# Side-chain swaps in a nanobody against a Hyphomicrobiales Transfer Agent protein

The starting design is a 118-residue nanobody, modelled with CDR3 and part of its framework against the helices of a Transfer Agent protein from Hyphomicrobiales, and CDR1 and CDR2 against neighbouring loops. All structures and binding outcomes here come from computation, not experiment.

Target sequence: MANKYRGEIDAKFDGRTYTLCLTLGALAELESAFEVDNLLDLTERFRQGSFRADDMIRILGAGLRGGGHCLSNDDVAEIRADGGITGIATCVSELLNATFASDEVIIPPQNAPESAPINQ

Starting nanobody: QVQLQESGGGLVQAGGSLRLSCAASAATSSFVRYGWYRQAPGKERAAAAAARSDGTTTAADSVKGRFTISRDNAKNTVYLQMNSLKPEDTAVYYCAALVNRGSLRVYWGQGTQVTVSS

Folding the sequences together gives this model.
């Protein structure tokens, strides 16, 4: 289903399985929405607990559209996830990890052997 | 600031080929991801082909097997080879890259028009 080497994840919403992916277009959408100059700042803001429900909706919406689903952020706001708000936050965490962990693996080697998965 | 400049667009007959180029003002070896998006008249911009720095590629179903993305780091250029062109491929084509140069950011080119006549 989802190909983690492409930064994809599967998630279940309202009893259906969706593929989410933060494509280049989705990442550009998030840069604008969060007004960040460095996309790694998004992962740090999330790790610090600085995201509100609207922030998570924006990330899920971008990921769903990047995965090929025609859902607006208003549609996403009506989604019921297993585990409620905690389930949504888990999905966002998985999406960010899948997106940025592969970037660390991809970094061209001068000293690449020290690159590590995002969960370090 | 990274600047991306597309070239190679134009008018071509159906069945023909074009090669788009995307010249970068920074080393393309710093591109974590790169790709080509297109926007047909009256439609939203959509991915056509993309690549990660590890060489994995993706392509939209409508162009699979016809479009090939590549990168030449010696020339700091990304390419899109488009074969067997169809009128439905008519669009403005944009180069995009996720670039890691101290900050991880997405950059876009200004676009180049491709028109495929029947």
């Amino acid at each position: 289903m989802a190909n983690k080497y492409r930064g994809e994840i599967d998630a279940k919403f309202d009893g259906r399985t969706y593929t989410l992916c933060l494509t280049l277009g989705a990442l550009a959408e998030l840069e604008s929405a969060f007004e960040v100059d460095n996309l790694l700042d998004l992962t740090e803001r999330f790790r610090q607990g600085s995201f509100r429900a609207d922030d998570m909706i924006r990330i899920l919406g971008a990921g769903l559209r990047g995965g090929g689903h025609c859902l607006s952020n208003d549609d996403v706001a009506e989604i019921r996830a297993d585990g409620g708000i905690t389930g949504i936050a888990t999905c966002v965490s998985e999406l960010l990890n899948a997106t940025f962990a592969s970037d660390e693996v991809i970094i061209p080697p001068q000293n690449a052997p020290e690159s590590a998965p995002i969960n370090q | 600031q990274v600047q991306l400049q597309e070239s190679g667009g134009g008018l071509v007959q159906a069945g023909g080929s074009l090669r788009l180029s995307c010249a970068a003002s920074a080393a393309t070896s710093s591109f974590v991801r790169y790709g080509w998006y297109r926007q047909a008249p009256g439609k939203e911009r959509a991915a056509a082909a993309a690549a990660r720095s590890d060489g994995t590629t993706t392509a939209a179903d409508s162009v699979k097997g016809r479009f090939t993305i590549s990168r030449d780091n010696a020339k700091n250029t990304v390419y899109l080879q488009m074969n067997s062109l169809k009128p439905e491929d008519t669009a403005v084509y944009y180069c995009a890259a996720l670039v890691n140069r101290g900050s991880l950011r997405v950059y876009w080119g200004q676009g180049t028009q491709v028109t495929v006549s029947s």

Numbering is sequential along each chain rather than following an antibody scheme, and residues are the binder's unless marked as the target's. Y37, A96, L98, V106 and W108 cover the target helix running from L24 to E31, while L104 rests on target L39, L40 and F100. R33 and R52 both form salt bridges with target D103.

## Step 1: L98→Q, S103→G, R105→Y

With these swaps, the binder is predicted to bind much less avidly. In CDR3, L98, S103 and R105 lie against target L27, N38 and D37, respectively, and the variant finds no reliable pose. The polar amide of Q98 probably suits target L27 poorly, but any of the swaps could be responsible.

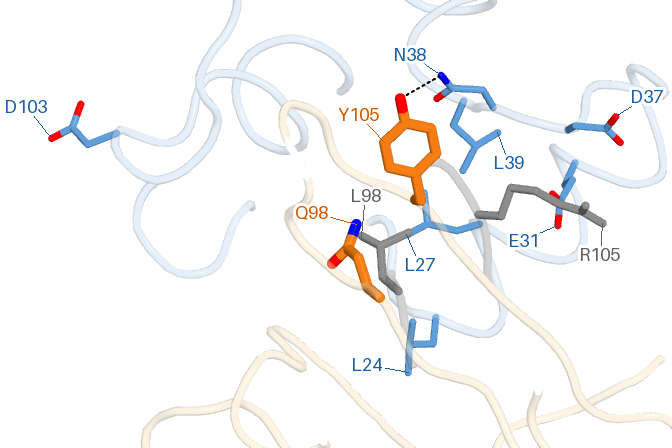
L98→Q and R105→Y near target L27, D37 and N38, with old side chains gray, new ones orange and target residues blue. These views use one predicted model apiece and draw its polar contacts as dashes; the text goes by what most predictions agree on, which may be fewer bonds.

## Step 2: L98→G, V106→W

In the event of these swaps, affinity is expected to fall steeply. Both original residues touch target L27, and V106 also meets target A28 and E31. Glycine may leave a cavity while tryptophan crowds the helix, and the modelled placement becomes uncertain.

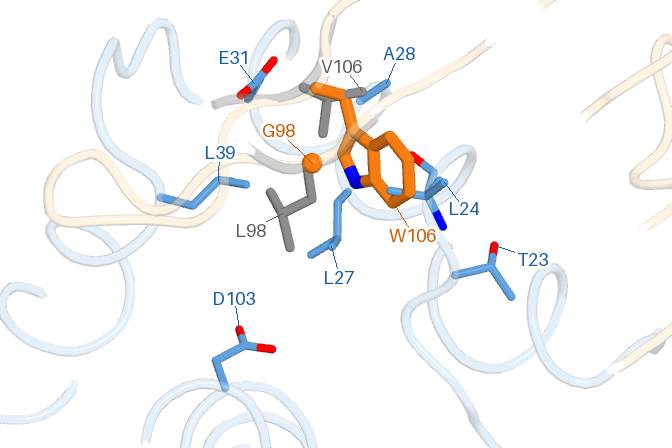
L98→G and V106→W, overlaid on the earlier pose, near target L27, A28 and E31.

## Step 3: R33→Y, D54→Y, L104→Q

What this trio does, basically, is sharply reduce predicted binding. D54 has no persistent contact, but R33 hydrogen-bonds to the backbone of target L22 and T99 besides pairing with target D103. Tyrosine lacks its charge, and glutamine lacks the nonpolar character of L104. No dependable complex emerges.

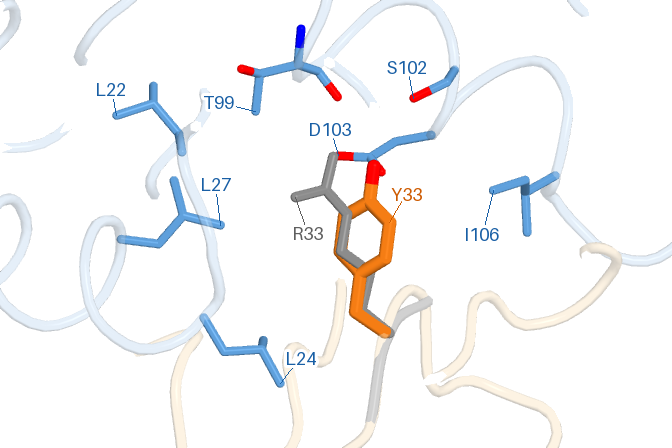
R33→Y, overlaid on the earlier pose, near target L22, T99 and D103.

## Step 4: D54→N

With D54→N, the binder is predicted to bind more avidly, and this variant becomes the best design so far. The new CDR2 amide only grazes target Y5, and R33 loses its hydrogen bond to target T99, so the contacts do not explain the gain. Shedding a negative charge may help.

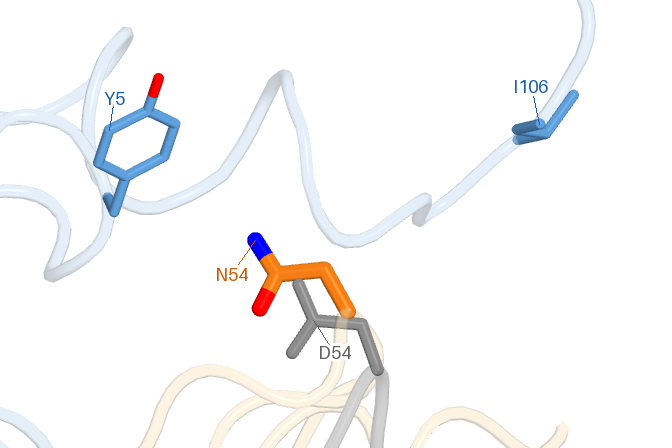
D54→N beside target Y5 and I106.

## Step 5: G102→N

In the event of G102→N, computed affinity drops far below that of the best design so far. G102 merely brushes target N38, yet this lone swap leaves the pose unresolved. CDR3 may need glycine's small size or backbone freedom here.

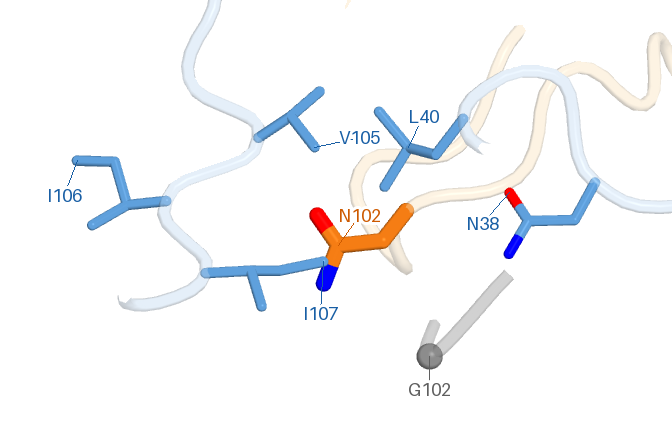
G102→N, overlaid on the earlier pose, near target N38 and L40.

## Step 6: R33→L, Y34→F, G35→L

These CDR1 swaps greatly reduce predicted binding. R33 lies on target L24 and hydrogen-bonds to the backbone of target L22, while Y34 and G35 only skim that same L24. Leucine's side chain cannot donate a hydrogen bond, and added bulk at 35 may be unwelcome. The variant has no settled placement.

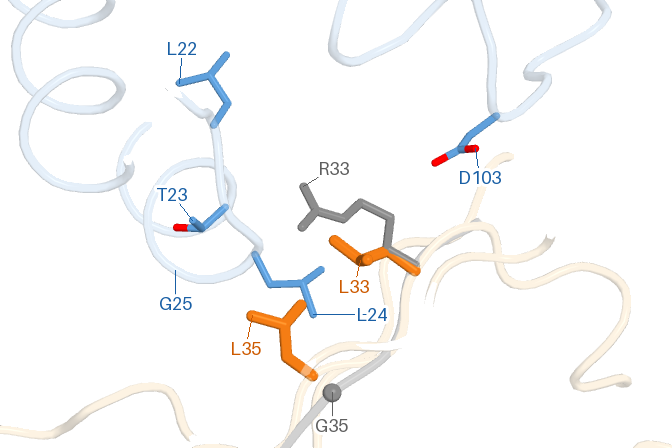
R33→L and G35→L, overlaid on the earlier pose, near target L22 and L24.

## Step 7: T56→S, N100→D, L104→F

With this set, the binder is expected to bind far less avidly. T56 and N100 make only glancing contacts, whereas L104 nestles among target L39, L40, F100 and V105. Phenylalanine is nonpolar but may be the wrong shape, although the uncertain pose cannot be blamed on it alone.

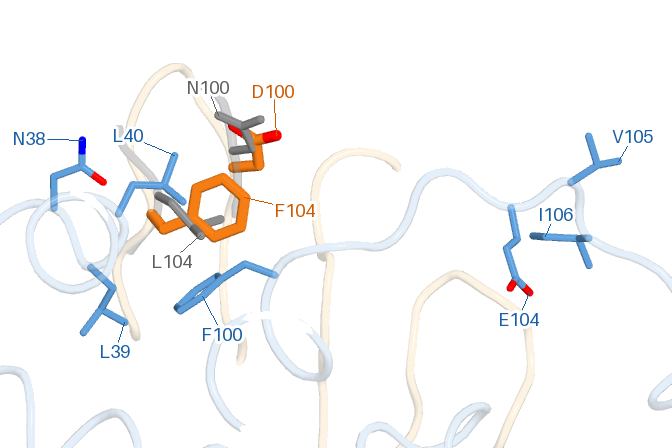
L104→F and N100→D near target L39, L40, F100 and V105.

## Step 8: N54→A, T57→Q, R105→I

In the event of these swaps, modelled affinity decreases sharply. N54 and T57 lightly touch target Y5 and R6, respectively, and R105 lies against target D37. Removing a positive charge beside that aspartate could contribute, but there is no trustworthy pose to confirm it.

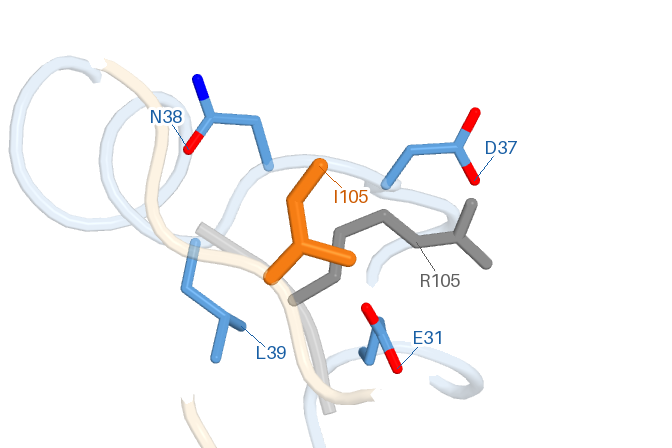
R105→I near target D37 and N38.

## Step 9: T56→E, A96→V

What this pair does is boost predicted binding, and both swaps join N54 in the best design so far. Where T56 made only marginal contact, E56 lies against target R6 and forms a salt bridge with it. V96 rests on target L24, which alanine was only just reaching, although V106 loses its contact with that leucine. Charge pairing, fuller packing or both may account for the gain.

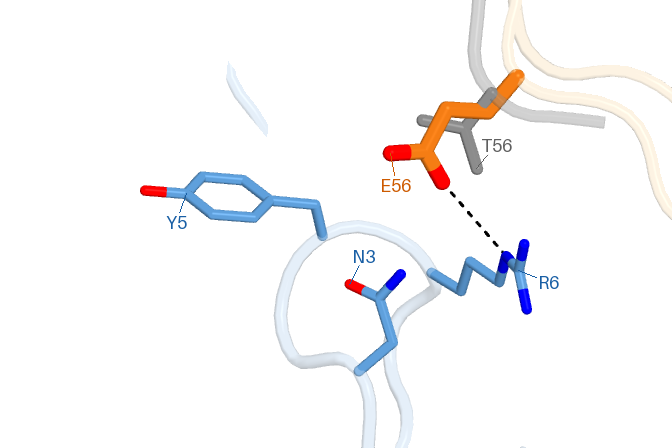
T56→E beside target N3, Y5 and R6.

## Step 10: R52→W, L98→R

With these swaps, the binder is predicted to hold the target much more weakly. R52 hydrogen-bonds to the backbone of target Y5 and R6 and now pairs with target E104, a network tryptophan is unlikely to reproduce. Arginine at 98 would bring a charge to the nonpolar target L27. No convincing pose is found.

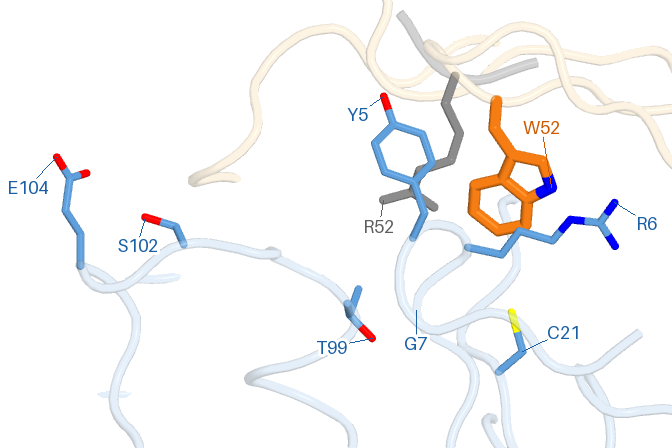
R52→W near target Y5, R6 and E104.

## Step 11: T28→V, V32→R, V106→I

In the event of these swaps, affinity is expected to increase, and all three are carried forward. R32 trades valine's packing on target E104 and V105 for a salt bridge with target D103. I106 keeps valine's contacts and also reaches target L24, while E56 gains contact with target Y5. Position 28 makes no lasting contact either way, so the other two swaps are the likelier contributors.

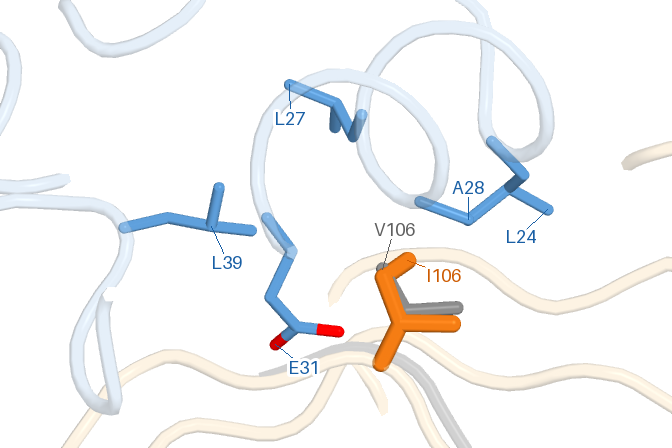
V106→I against target L24, L27, A28 and E31.

## Step 12: I106→N

This single swap drastically reduces predicted binding, and the pose becomes unreliable. I106 covers target L24, L27 and A28. Asparagine could in principle keep the backbone hydrogen bond to target E31, so the likely problem is a polar amide on a nonpolar helix face.

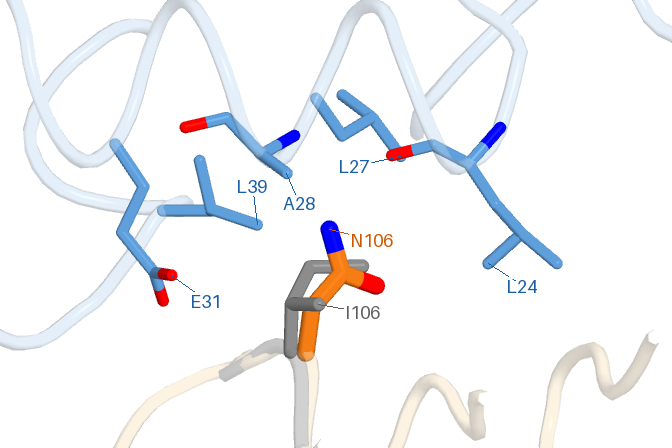
I106→N, overlaid on the earlier pose, near target L24, L27 and A28.

## Step 13: R32→S, Y34→W, R52→G

With this trio, the binder is predicted to bind less avidly, and the best design so far stands. S32 makes a hydrogen bond to target D103 in place of the salt bridge, G52 gives up arginine's hold on target R6, and W34, like tyrosine, only skims target L24. E56 lets go of target Y5. New hydrogen bonds from S53 to target S102 and E56 to target N3, plus N54 packing on target Y5, apparently do not compensate.

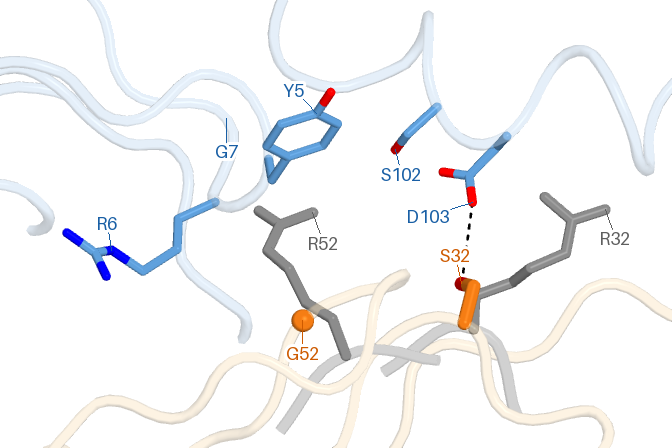
R52→G and R32→S near target R6, S102 and D103.

## Step 14: R33→H, L104→N

In the event of these swaps, computed affinity falls a long way. Histidine may be too short for the hydrogen bonds R33 makes to the backbone of target L22 and T99. Asparagine is a poor chemical match for target L39, L40 and F100. The binder's position is left in doubt.

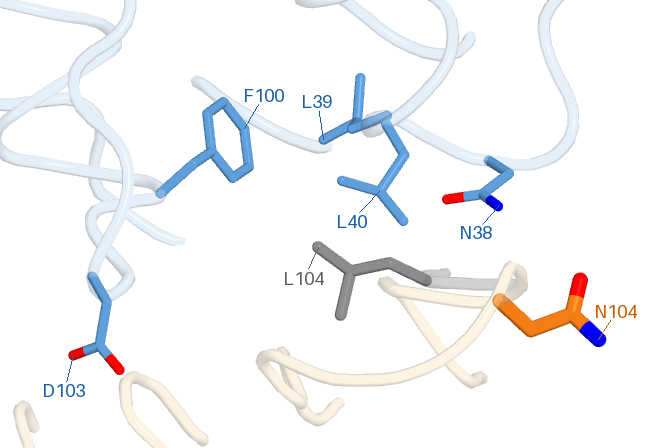
L104→N near target L39, L40 and F100.

## Step 15: R32→H, N54→Y, L104→R

What this combination does is severely reduce predicted binding, with no credible pose. R32 pairs with target D103, and N54 now hydrogen-bonds to the backbone of target Y5. Largely neutral histidine and bulky tyrosine may disrupt both, while arginine introduces charge at leucine's nonpolar site.

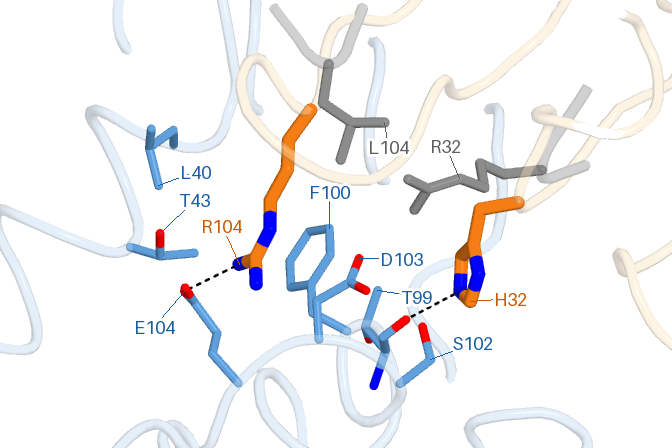
L104→R and R32→H near target L40, F100 and D103.

## Step 16: L104→G, I106→Y

With these swaps, the binder is expected to bind far less avidly. Glycine removes the side chain covering target L39, L40 and F100, and tyrosine may be too large for the space by target L24, L27 and A28. The model cannot place this variant with confidence.

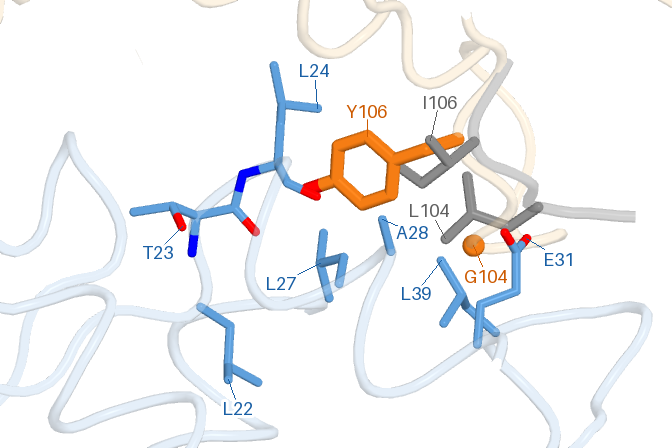
L104→G and I106→Y, overlaid on the earlier pose, near target L27, A28 and L39.

## The resulting design

The best design overall comes from step 11 and carries T28→V, V32→R, D54→N, T56→E, A96→V and V106→I. Its interface is modelled with confidence, and its predicted binding is far better than the starting design's.

Final nanobody: QVQLQESGGGLVQAGGSLRLSCAASAAVSSFRRYGWYRQAPGKERAAAAAARSNGETTAADSVKGRFTISRDNAKNTVYLQMNSLKPEDTAVYYCVALVNRGSLRIYWGQGTQVTVSS

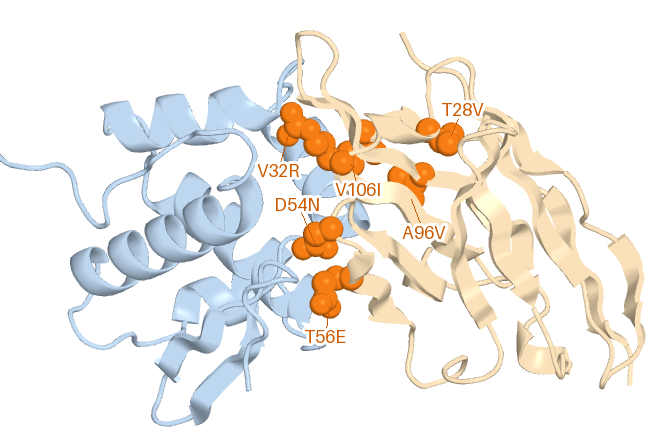
The final complex, with the target pale blue, the binder pale orange and side chains that differ from the start as orange spheres.

## What this target wants from a binder

The predictions favor medium-sized aliphatic side chains on the target's nonpolar patches. V96, L98 and I106 cover target L24, L27 and A28, flanked by framework Y37 and W108. L104 sits on target L39, L40 and F100, with backbone hydrogen bonds to target N38 and L39.

Around the loops, the predictions favor well-placed charges and hydrogen bonds: R32 for target D103, R33 for the backbone of target L22 and T99, N54 for that of target Y5, and R52 and E56 for target R6.

They argue most directly against asparagine at 102 or 106 and for asparagine over aspartate at 54, since those swaps stand alone. Replacing R33, R52, L98 or L104, or putting an aromatic ring at 106, also looks best avoided, although that evidence comes only from combined swaps.